The target is a bacterial small, acid-soluble spore protein of the alpha/beta type: MIKKEKPEIKTMDDVRLLPREEQTKWEIANELGYFDKIVASGWKSLTSRENGRIGGVLSARAKKKESVNSTKNEPEHGK

The starting binder is an antibody Fv, with each chain numbered sequentially: VH: QVQLQESGAEVMKPGASVKISCKATGYDFEFLPMEWVKQRPGHGLEWIGEILAEIDDAYYNEKFKGKATFTADTSSNTAYMQLSSLTSEDSAVYYCARNYSGMDYWGQGTTLTVSS VL: DIELTQSPATLSVTPGDSVSLSCRASQSILKLLHWYQQKSHESPRLLIKYASSLQSGIPSRFSGSGSGTDFTLSINSVETEDFGMYFCQQAGSDDYTFGGGTKLEIK

Predicted starting complex, target first:
């Protein structure tokens, strides 16, 4: 099995080539002003506080999305 | 057109508390960290900490834990910093600043004078 | 805390001179350093972000370089409006810190 290498991220347009879950993380990082930091010095350059902020925003927005969808919707079968 | 407007100068006695406001216009206040910075003559700039209003998450420089308290009101786009148990060491200019890849917009500064 | 040491403390120059200001970190901060200008009676102004990226609206005579522990702000052909204080600030740790500043003054 050949592992696919991730695309190099230089702009937010490049983020659209990533899996959706990773796109959301990058989008939050960009909103918080961390995009240029990550491009320049990698994800490891984020401090514990900065990583915690991304996680906190991700969690808070996921909870808001769940409250908007308060009733269960059954997915269509045969897809 | 981003603007940060701070509250006016304050003269306070030792032991009192003060609350400084920072009203943001021209951007989505809720979604960017707001920084607080202290400047004393001859002592340069000291970072006090920051708040992200979206999740009500404040982080304080260790030196200012117990001294400074941050709050935010998203309905008025205003950040607040309260300083407690004032001493002459708290006499300074206090800035709020938006953080978006650096502190790219600053308030005009609030001068606090603590004297007996 | 990461200590930032700026040198020189004061730099006296004539308009048209080119100058370099130093900021040294007590440990590696990669490229996680910002430069600010503060003129008398004004708020600080962001000049350079992440060691070398020029902030929008800042004249191109300003440039930044360095990584790790040694950083430089350069001003090519100083203009009269450039006199004032210059501060570096690190974003490599949870607690941001500023350097002590360099005063750029007219000779």
């Amino acid at each position: 099995m050949i592992k696919k290498e991730k695309p190099e991220i230089k702009t937010m347009d490049d983020v659209r080539l990533l899996p959706r879950e990773e796109q959301t993380k990058w989008e939050i990082a960009n909103e918080l002003g961390y995009f240029d930091k990550i491009v320049a010095s990698g994800w490891k350059s984020l401090t514990s506080r900065e990583n915690g902020r991304i996680g906190g925003v991700l969690s808070a927005r996921a909870k808001k999305k769940e409250s908007v969808n308060s009733t269960k919707n059954e997915p269509e079968h045969g897809k | 057109q981003v603007q940060l407007q701070e509250s006016g100068a304050e003269v306070m006695k030792p032991g009192a508390s003060v609350k400084i406001s920072c009203k943001a216009t021209g951007y989505d206040f809720e979604f960017l960290p707001m920084e607080w910075v202290k400047q004393r003559p001859g002592h340069g700039l000291e970072w006090i900490g920051e708040i992200l209003a979206e999740i009500d998450d404040a982080y304080y420089n260790e030196k200012f834990k117990g001294k400074a308290t941050f709050t935010a009101d998203t309905s008025s786009n205003t950040a607040y910093m309260q300083l407690s148990s004032l001493t002459s060491e708290d006499s300074a200019v206090y800035y709020c600043a938006r953080n978006y890849s650096g502190m790219d917009y600053w308030g005009q500064g609030t001068t606090l004078t603590v004297s007996s | 805390d990461i200590e930032l040491t700026q040198s020189p403390a004061t730099l006296s120059v004539t308009p048209g001179d080119s100058v370099s200001l130093s900021c040294r970190a007590s440990q590696s901060i990669l490229k996680l350093l910002h430069w600010y200008q503060q003129k008398s009676h004004e708020s600080p102004r962001l000049l350079i972000k992440y060691a070398s990226s020029l902030q929008s609206g800042i004249p191109s005579r300003f440039s930044g370089s360095g990584s790790g522990t040694d950083f430089t702000l350069s001003i090519n052909s100083v203009e009269t409006e450039d006199f004032g204080m210059y501060f570096c600030q690190q974003a490599g740790s949870d607690d941001y810190t500023f350097g002590g500043g360099t005063k750029l003054e007219i000779k």

The site is mostly helical and rich in charged residues. The heavy chain covers target Leu32, Gly33, Gly56 and Val57, and forms salt bridges with target Arg49, Arg53 and Arg61. The light chain meets target Asp36, Lys37 and residues from Ser41 to Glu50.

All structures and binding outcomes here come from computation, not measurement. Each round mutates the reference, the best design so far, and is judged against it.

## Round 1: heavy 51 and 57, light 50

Heavy Ile51→Arg, heavy Asp57→Pro and light Tyr50→Lys together are predicted to bind worse. Heavy Arg51 finds no steady partner, heavy Pro57 gives up the salt bridge and backbone hydrogen bond to target Arg53, and light Lys50 loses the tyrosine's packing against target Asp36 and Lys37. The blame cannot be divided, and the reference stands.

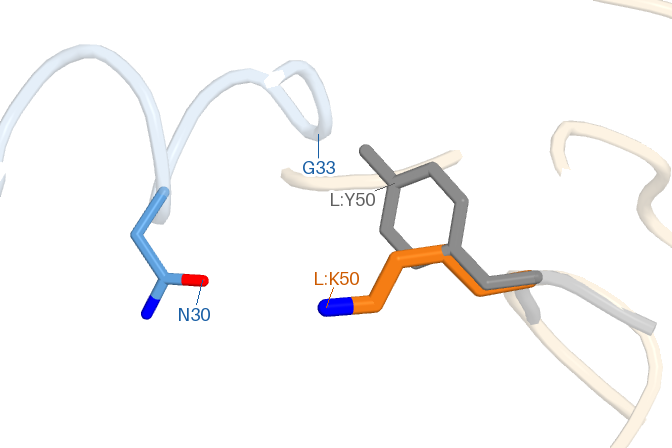
Light Tyr50→Lys near target Asn30 and Gly33, with the old binder laid onto the new pose (old side chain gray, new orange, target blue). Throughout, dashed lines are the polar contacts of just the one model drawn; only those that persist from model to model count as bonds in the text.

## Round 2: heavy 31

Heavy Phe31→Tyr is expected to leave binding about the same. Either ring only grazes target Glu31, Leu32 and Arg61, so the added hydroxyl seems to have little to do in this part of CDR-H1.

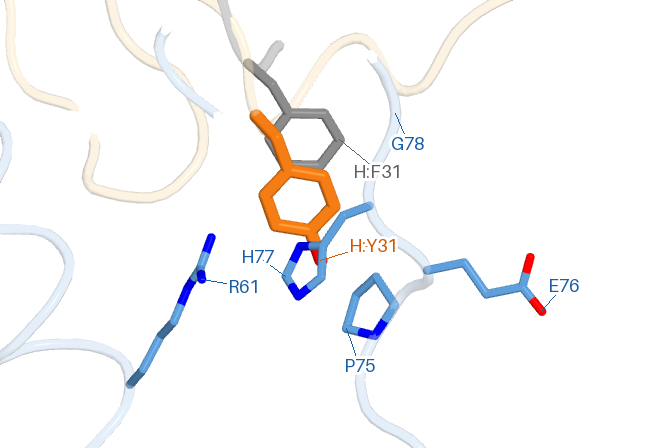
Heavy Phe31→Tyr with target Arg61 and Pro75 to Gly78.

## Round 3: heavy 53

Heavy Ala53→Leu is expected to hurt. Neither side chain holds a target contact, but nearby heavy Asp57 loses its packing and backbone hydrogen bond to target Arg53. The extra bulk may act indirectly, by shifting CDR-H2.

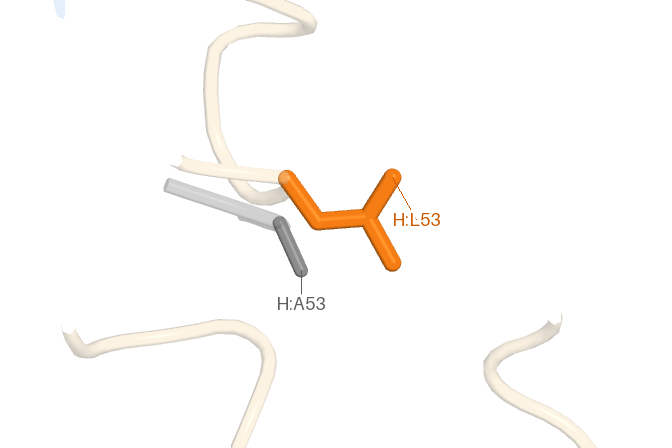
Heavy Ala53→Leu, with no target residue close enough to draw.

## Round 4: light 49

With light Lys49→His, predicted binding is essentially unchanged. This framework position only brushes target Asp36 before and after, so the lysine's charge probably contributes little.

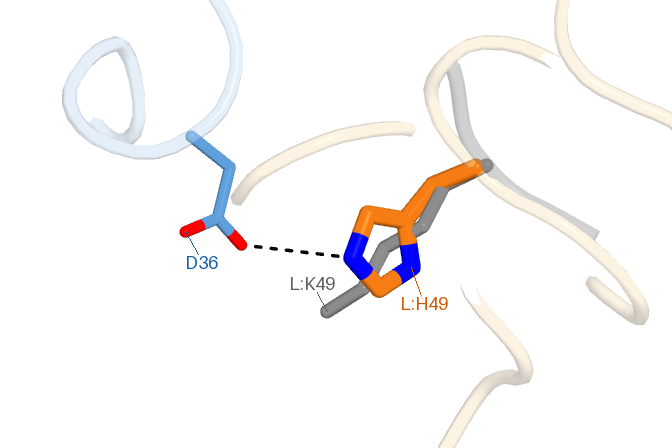
Light Lys49→His beside target Asp36.

## Round 5: heavy 101

Heavy Ser101→Tyr is expected to give a far weaker binder. The serine, in CDR-H3, hydrogen bonds to the backbone of target Gly33. The mutant has no reliable pose, so crowding by the ring is only a guess.

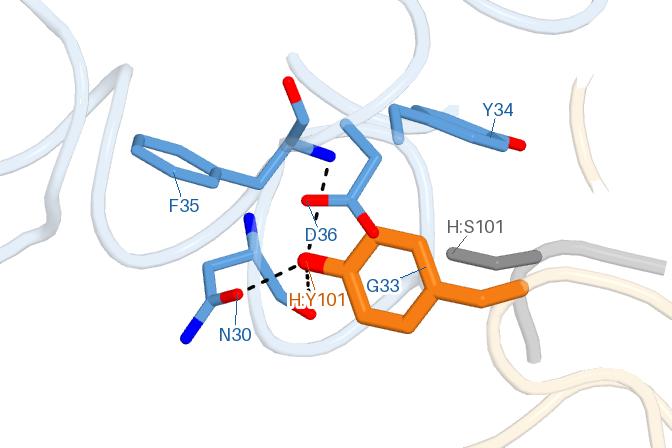
Heavy Ser101→Tyr with target Asn30 and Gly33 to Asp36.

## Round 6: heavy 31

Heavy Phe31→Leu makes no real difference to predicted binding. Leucine skims the same target residues as the ring, suggesting that this edge position does not need an aromatic side chain.

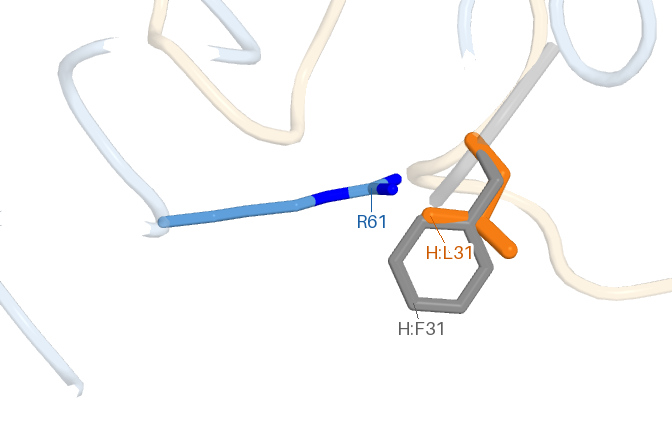
Heavy Phe31→Leu near target Arg61.

## Round 7: heavy 31 and 55, light 50

Combining heavy Phe31→Leu, heavy Ile55→Lys and light Tyr50→Phe is expected to hurt. Light Phe50 keeps the packing on target Asp36 and Lys37 and adds Ala40, whereas heavy Lys55 no longer rests on target Gly56 and Val57. Since heavy Leu31 alone is neutral, putting a charge on that nonpolar patch is a plausible but unisolated cause.

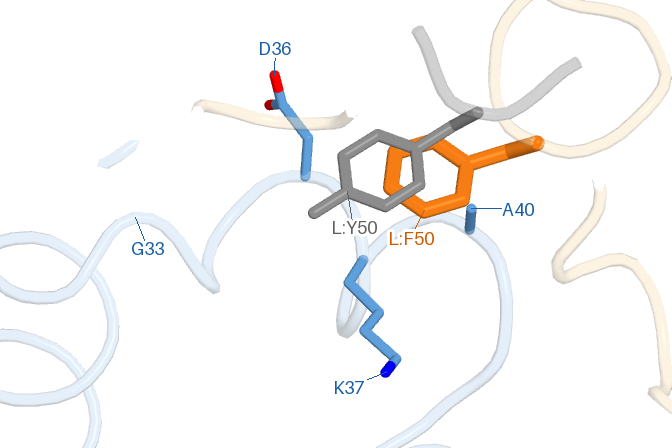
Light Tyr50→Phe with target Gly33, Asp36, Lys37 and Ala40.

## Round 8: heavy 57, 59 and 101

Heavy Asp57→Trp, Tyr59→Glu and Ser101→Asn together are predicted to bind about as well as the reference. Heavy Trp57 loses the salt bridge but packs against target Gly52 and Arg53. Heavy Glu59 still lies against target Arg49, and heavy Asn101 holds target Gly33 backbone to backbone while reaching Asp36. Gains and losses may cancel.

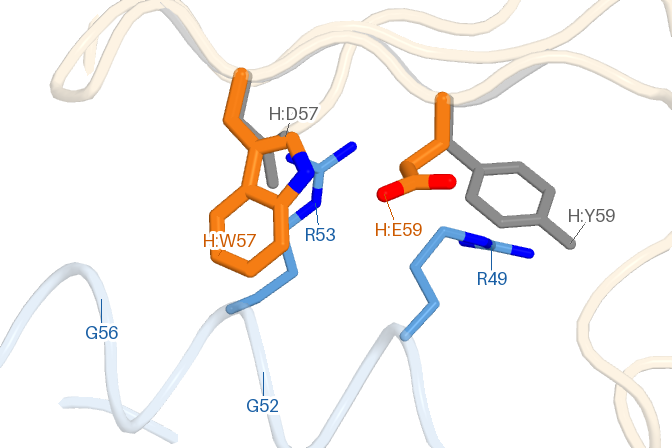
Heavy Asp57→Trp and Tyr59→Glu with target Arg49, Gly52, Arg53 and Gly56.

## Round 9: heavy 52

Heavy Leu52→Tyr is predicted to bind better. This CDR-H2 residue keeps its packing on target Leu32 and Arg53 and now reaches Val57 too. The broader ring probably covers this largely nonpolar surface more fully, outweighing the contacts with target Arg53 lost by heavy Glu50 and Asp57. This design becomes the reference.

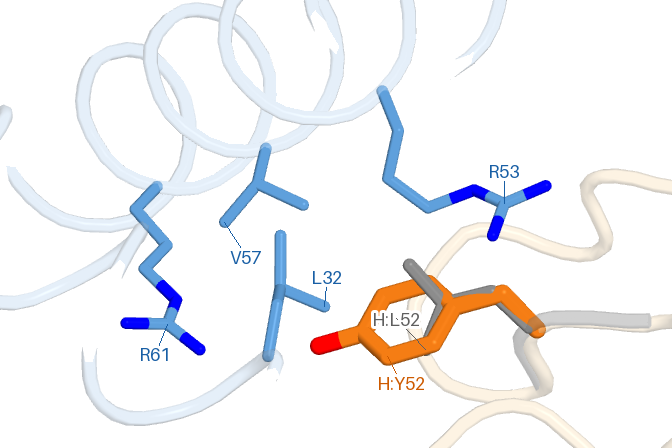
Heavy Leu52→Tyr among target Leu32, Arg53, Val57 and Arg61.

## Round 10: heavy 52 and 99, light 32

With heavy Tyr52→Thr, heavy Asn99→Gly and light Leu32→Phe, the design is predicted to bind far worse. No dependable pose emerges. The mutations remove the ring at heavy 52, may loosen CDR-H3, and enlarge a side chain lying against target Lys37 and Ser45. Any of these could be responsible.

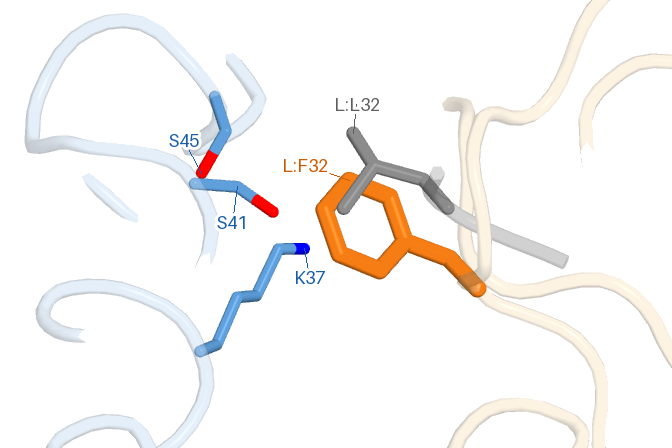
Light Leu32→Phe with target Lys37, Ser41 and Ser45.

## Round 11: heavy 59

Heavy Tyr59→Gln is expected to yield a weaker binder. Glutamine still packs on target Arg49, but light Tyr96 no longer does. A ring may suit the arginine's flat, charged end better than a neutral amide does, and the glutamate of round 8 may have compensated through charge.

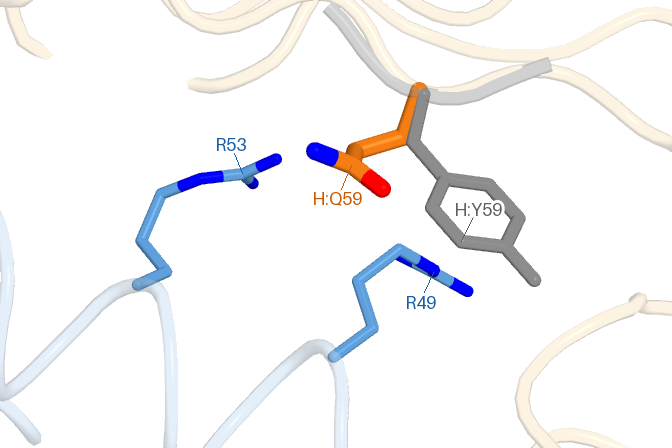
Heavy Tyr59→Gln with target Arg49 and Arg53.

## Round 12: light 94

Light Asp94→Asn is expected neither to help nor to hurt. Both side chains let this CDR-L3 residue hydrogen bond with target Thr47, Ser48 and Arg49. Shape and polarity appear to matter more here than charge.

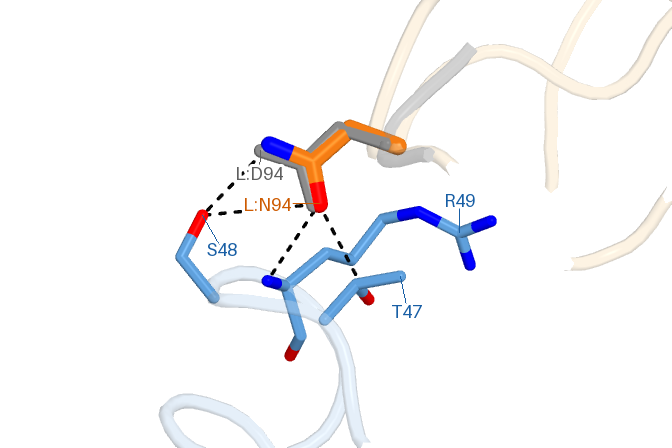
Light Asp94→Asn against target Thr47, Ser48 and Arg49.

## Round 13: heavy 101

On the current reference, heavy Ser101→Tyr is predicted to bind far worse, as in round 5. The ring trades the hydrogen bond to target Gly33 for one to the Phe35 backbone and spreads from Gly33 to Asp36. Meanwhile heavy Leu32 and Tyr100 both come off target Leu32, suggesting that the bulk displaces useful neighbors.

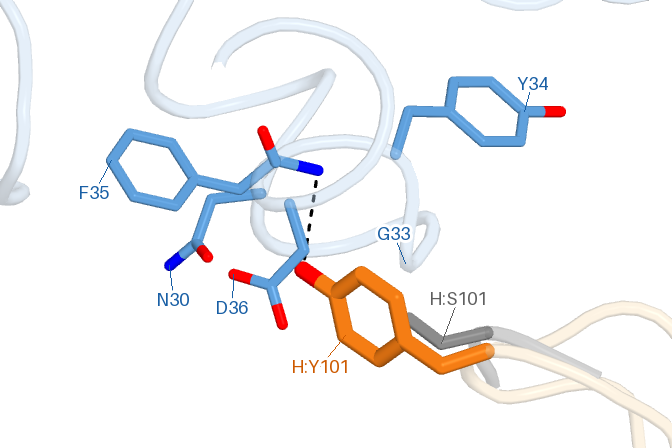
Heavy Ser101→Tyr alongside target Asn30 and Gly33 to Asp36.

## Round 14: heavy 100, light 92 and 96

Heavy Tyr100→Ile, light Gly92→Phe and light Tyr96→Ser together are expected to hurt greatly. Heavy Ile100 loses the ring's packing on target Leu32 and Gly33, light Ser96 leaves target Arg49, and light Phe92, like the glycine, hardly reaches target Thr47. Packing is lost on both chains, so no single mutation can be blamed.

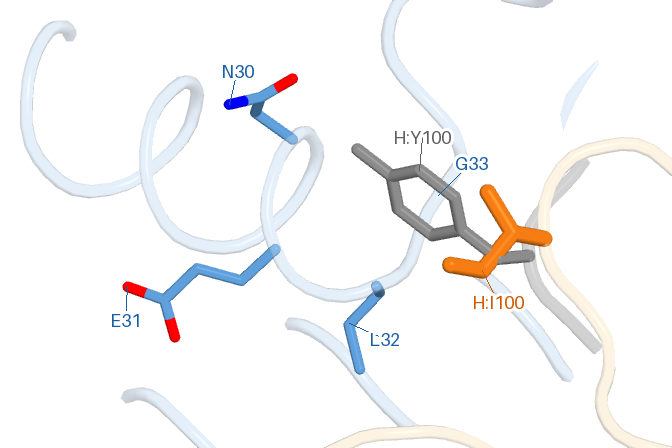
Heavy Tyr100→Ile with target Asn30 to Gly33.

## Round 15: heavy 57

Heavy Asp57→Tyr is expected to produce a much weaker binder. It removes a salt bridge to target Arg53, and the new pose is uncertain. Lost charge may not be the whole explanation, since tryptophan is tolerated in round 8, with other mutations and before heavy Tyr52 is present.

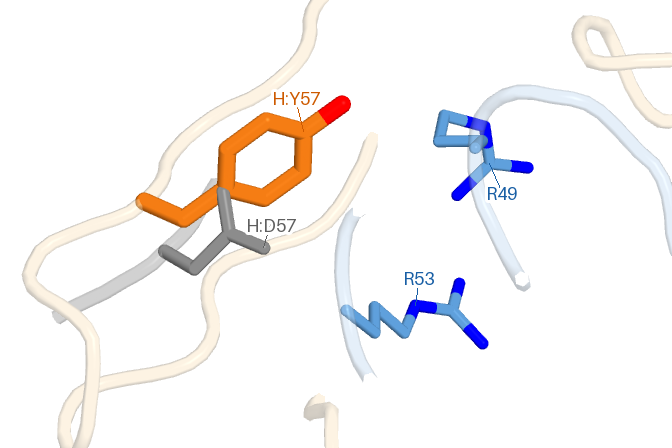
Heavy Asp57→Tyr with target Arg49 and Arg53.

## Round 16: light 91

Light Ala91→Asp is expected to help. The backbone hydrogen bond to target Lys37 remains, and the carboxylate adds a salt bridge to the same lysine. That attraction apparently outweighs repulsion from nearby target Glu50. The mutation is carried into the reference.

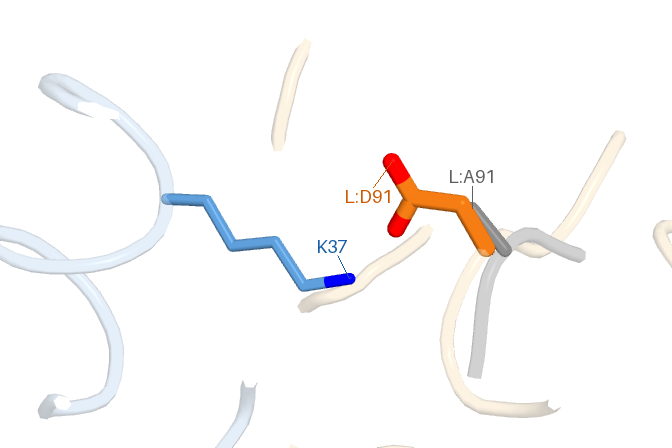
Light Ala91→Asp beside target Lys37.

## Round 17: heavy 31 and 100, light 92

The combination of heavy Phe31→Leu, heavy Tyr100→His and light Gly92→Tyr is predicted to bind worse. Heavy His100 stays on target Gly33 but lets go of target Leu32, while heavy Leu31 and light Tyr92 make only glancing contact. As in round 14, heavy 100 and light 92 change together, so their effects remain entangled.

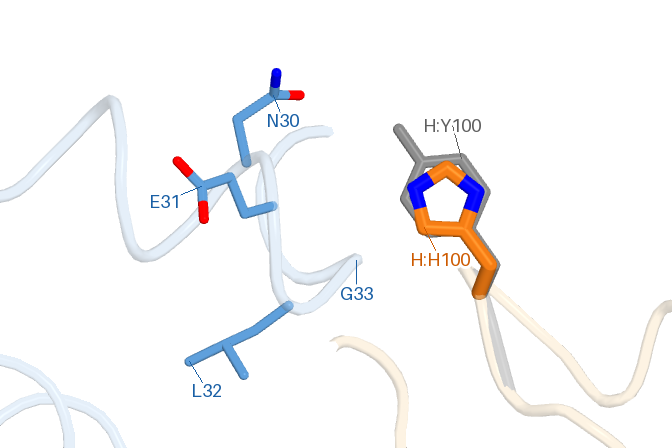
Heavy Tyr100→His with target Asn30 to Gly33.

## Round 18: heavy 32, light 31 and 96

Heavy Leu32→Arg, light Lys31→Ser and light Tyr96→Ile together are expected to make a stronger binder. Heavy Arg32 turns a faint contact into a hydrogen bond with the backbone of target Glu31. Light Ser31 loses a marginal touch on target Ala40 and Ser41, and light Ile96 only grazes target Arg49. The new bond may drive the gain, but it is not tested alone. All three mutations enter the reference.

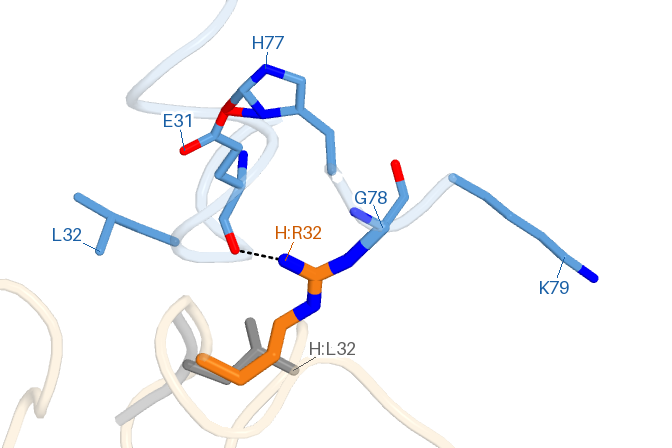
Heavy Leu32→Arg with target Glu31, Leu32 and His77 to Lys79.

## The resulting design

The best design carries heavy Leu32→Arg and Leu52→Tyr with light Lys31→Ser, Ala91→Asp and Tyr96→Ile. Its interface is modelled confidently, and it is predicted to bind far better than the start.

Its sequence is: VH: QVQLQESGAEVMKPGASVKISCKATGYDFEFRPMEWVKQRPGHGLEWIGEIYAEIDDAYYNEKFKGKATFTADTSSNTAYMQLSSLTSEDSAVYYCARNYSGMDYWGQGTTLTVSS VL: DIELTQSPATLSVTPGDSVSLSCRASQSILSLLHWYQQKSHESPRLLIKYASSLQSGIPSRFSGSGSGTDFTLSINSVETEDFGMYFCQQDGSDDITFGGGTKLEIK

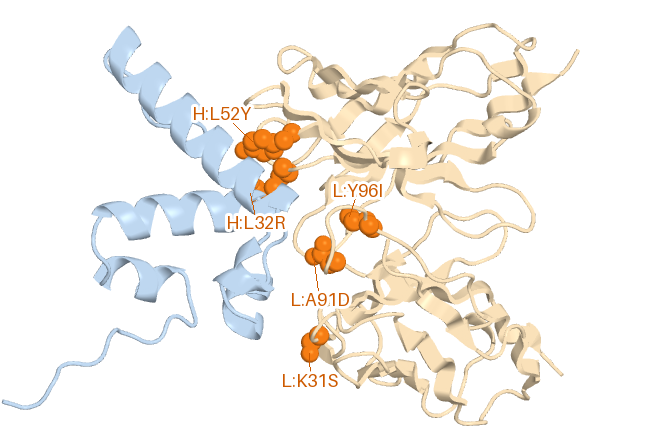
The final complex, target pale blue and binder pale orange, with side chains that differ from the start as orange spheres.

## What this target wants

The predictions favor acids facing the target's basic residues: light Asp91 at Lys37, heavy Glu50 at Arg49 and Arg53, and heavy Asp57 at Arg53. They favor tyrosine at heavy 52, spanning target Leu32, Arg53 and Val57, and at heavy 59, against target Arg49. Less certainly, since the evidence comes from combined mutations, they favor heavy Tyr100 over target Leu32 and Gly33, nonpolar heavy Ile55 on target Val57, a ring at light 50 and arginine at heavy 32.

Compact polar side chains suit heavy 101 and light 94, which hydrogen bond to the target backbone, while heavy 31 and light 49 tolerate the changes tried. The models argue against leucine at heavy 53, glutamine at heavy 59 and, most strongly, tyrosine at heavy 57 or 101.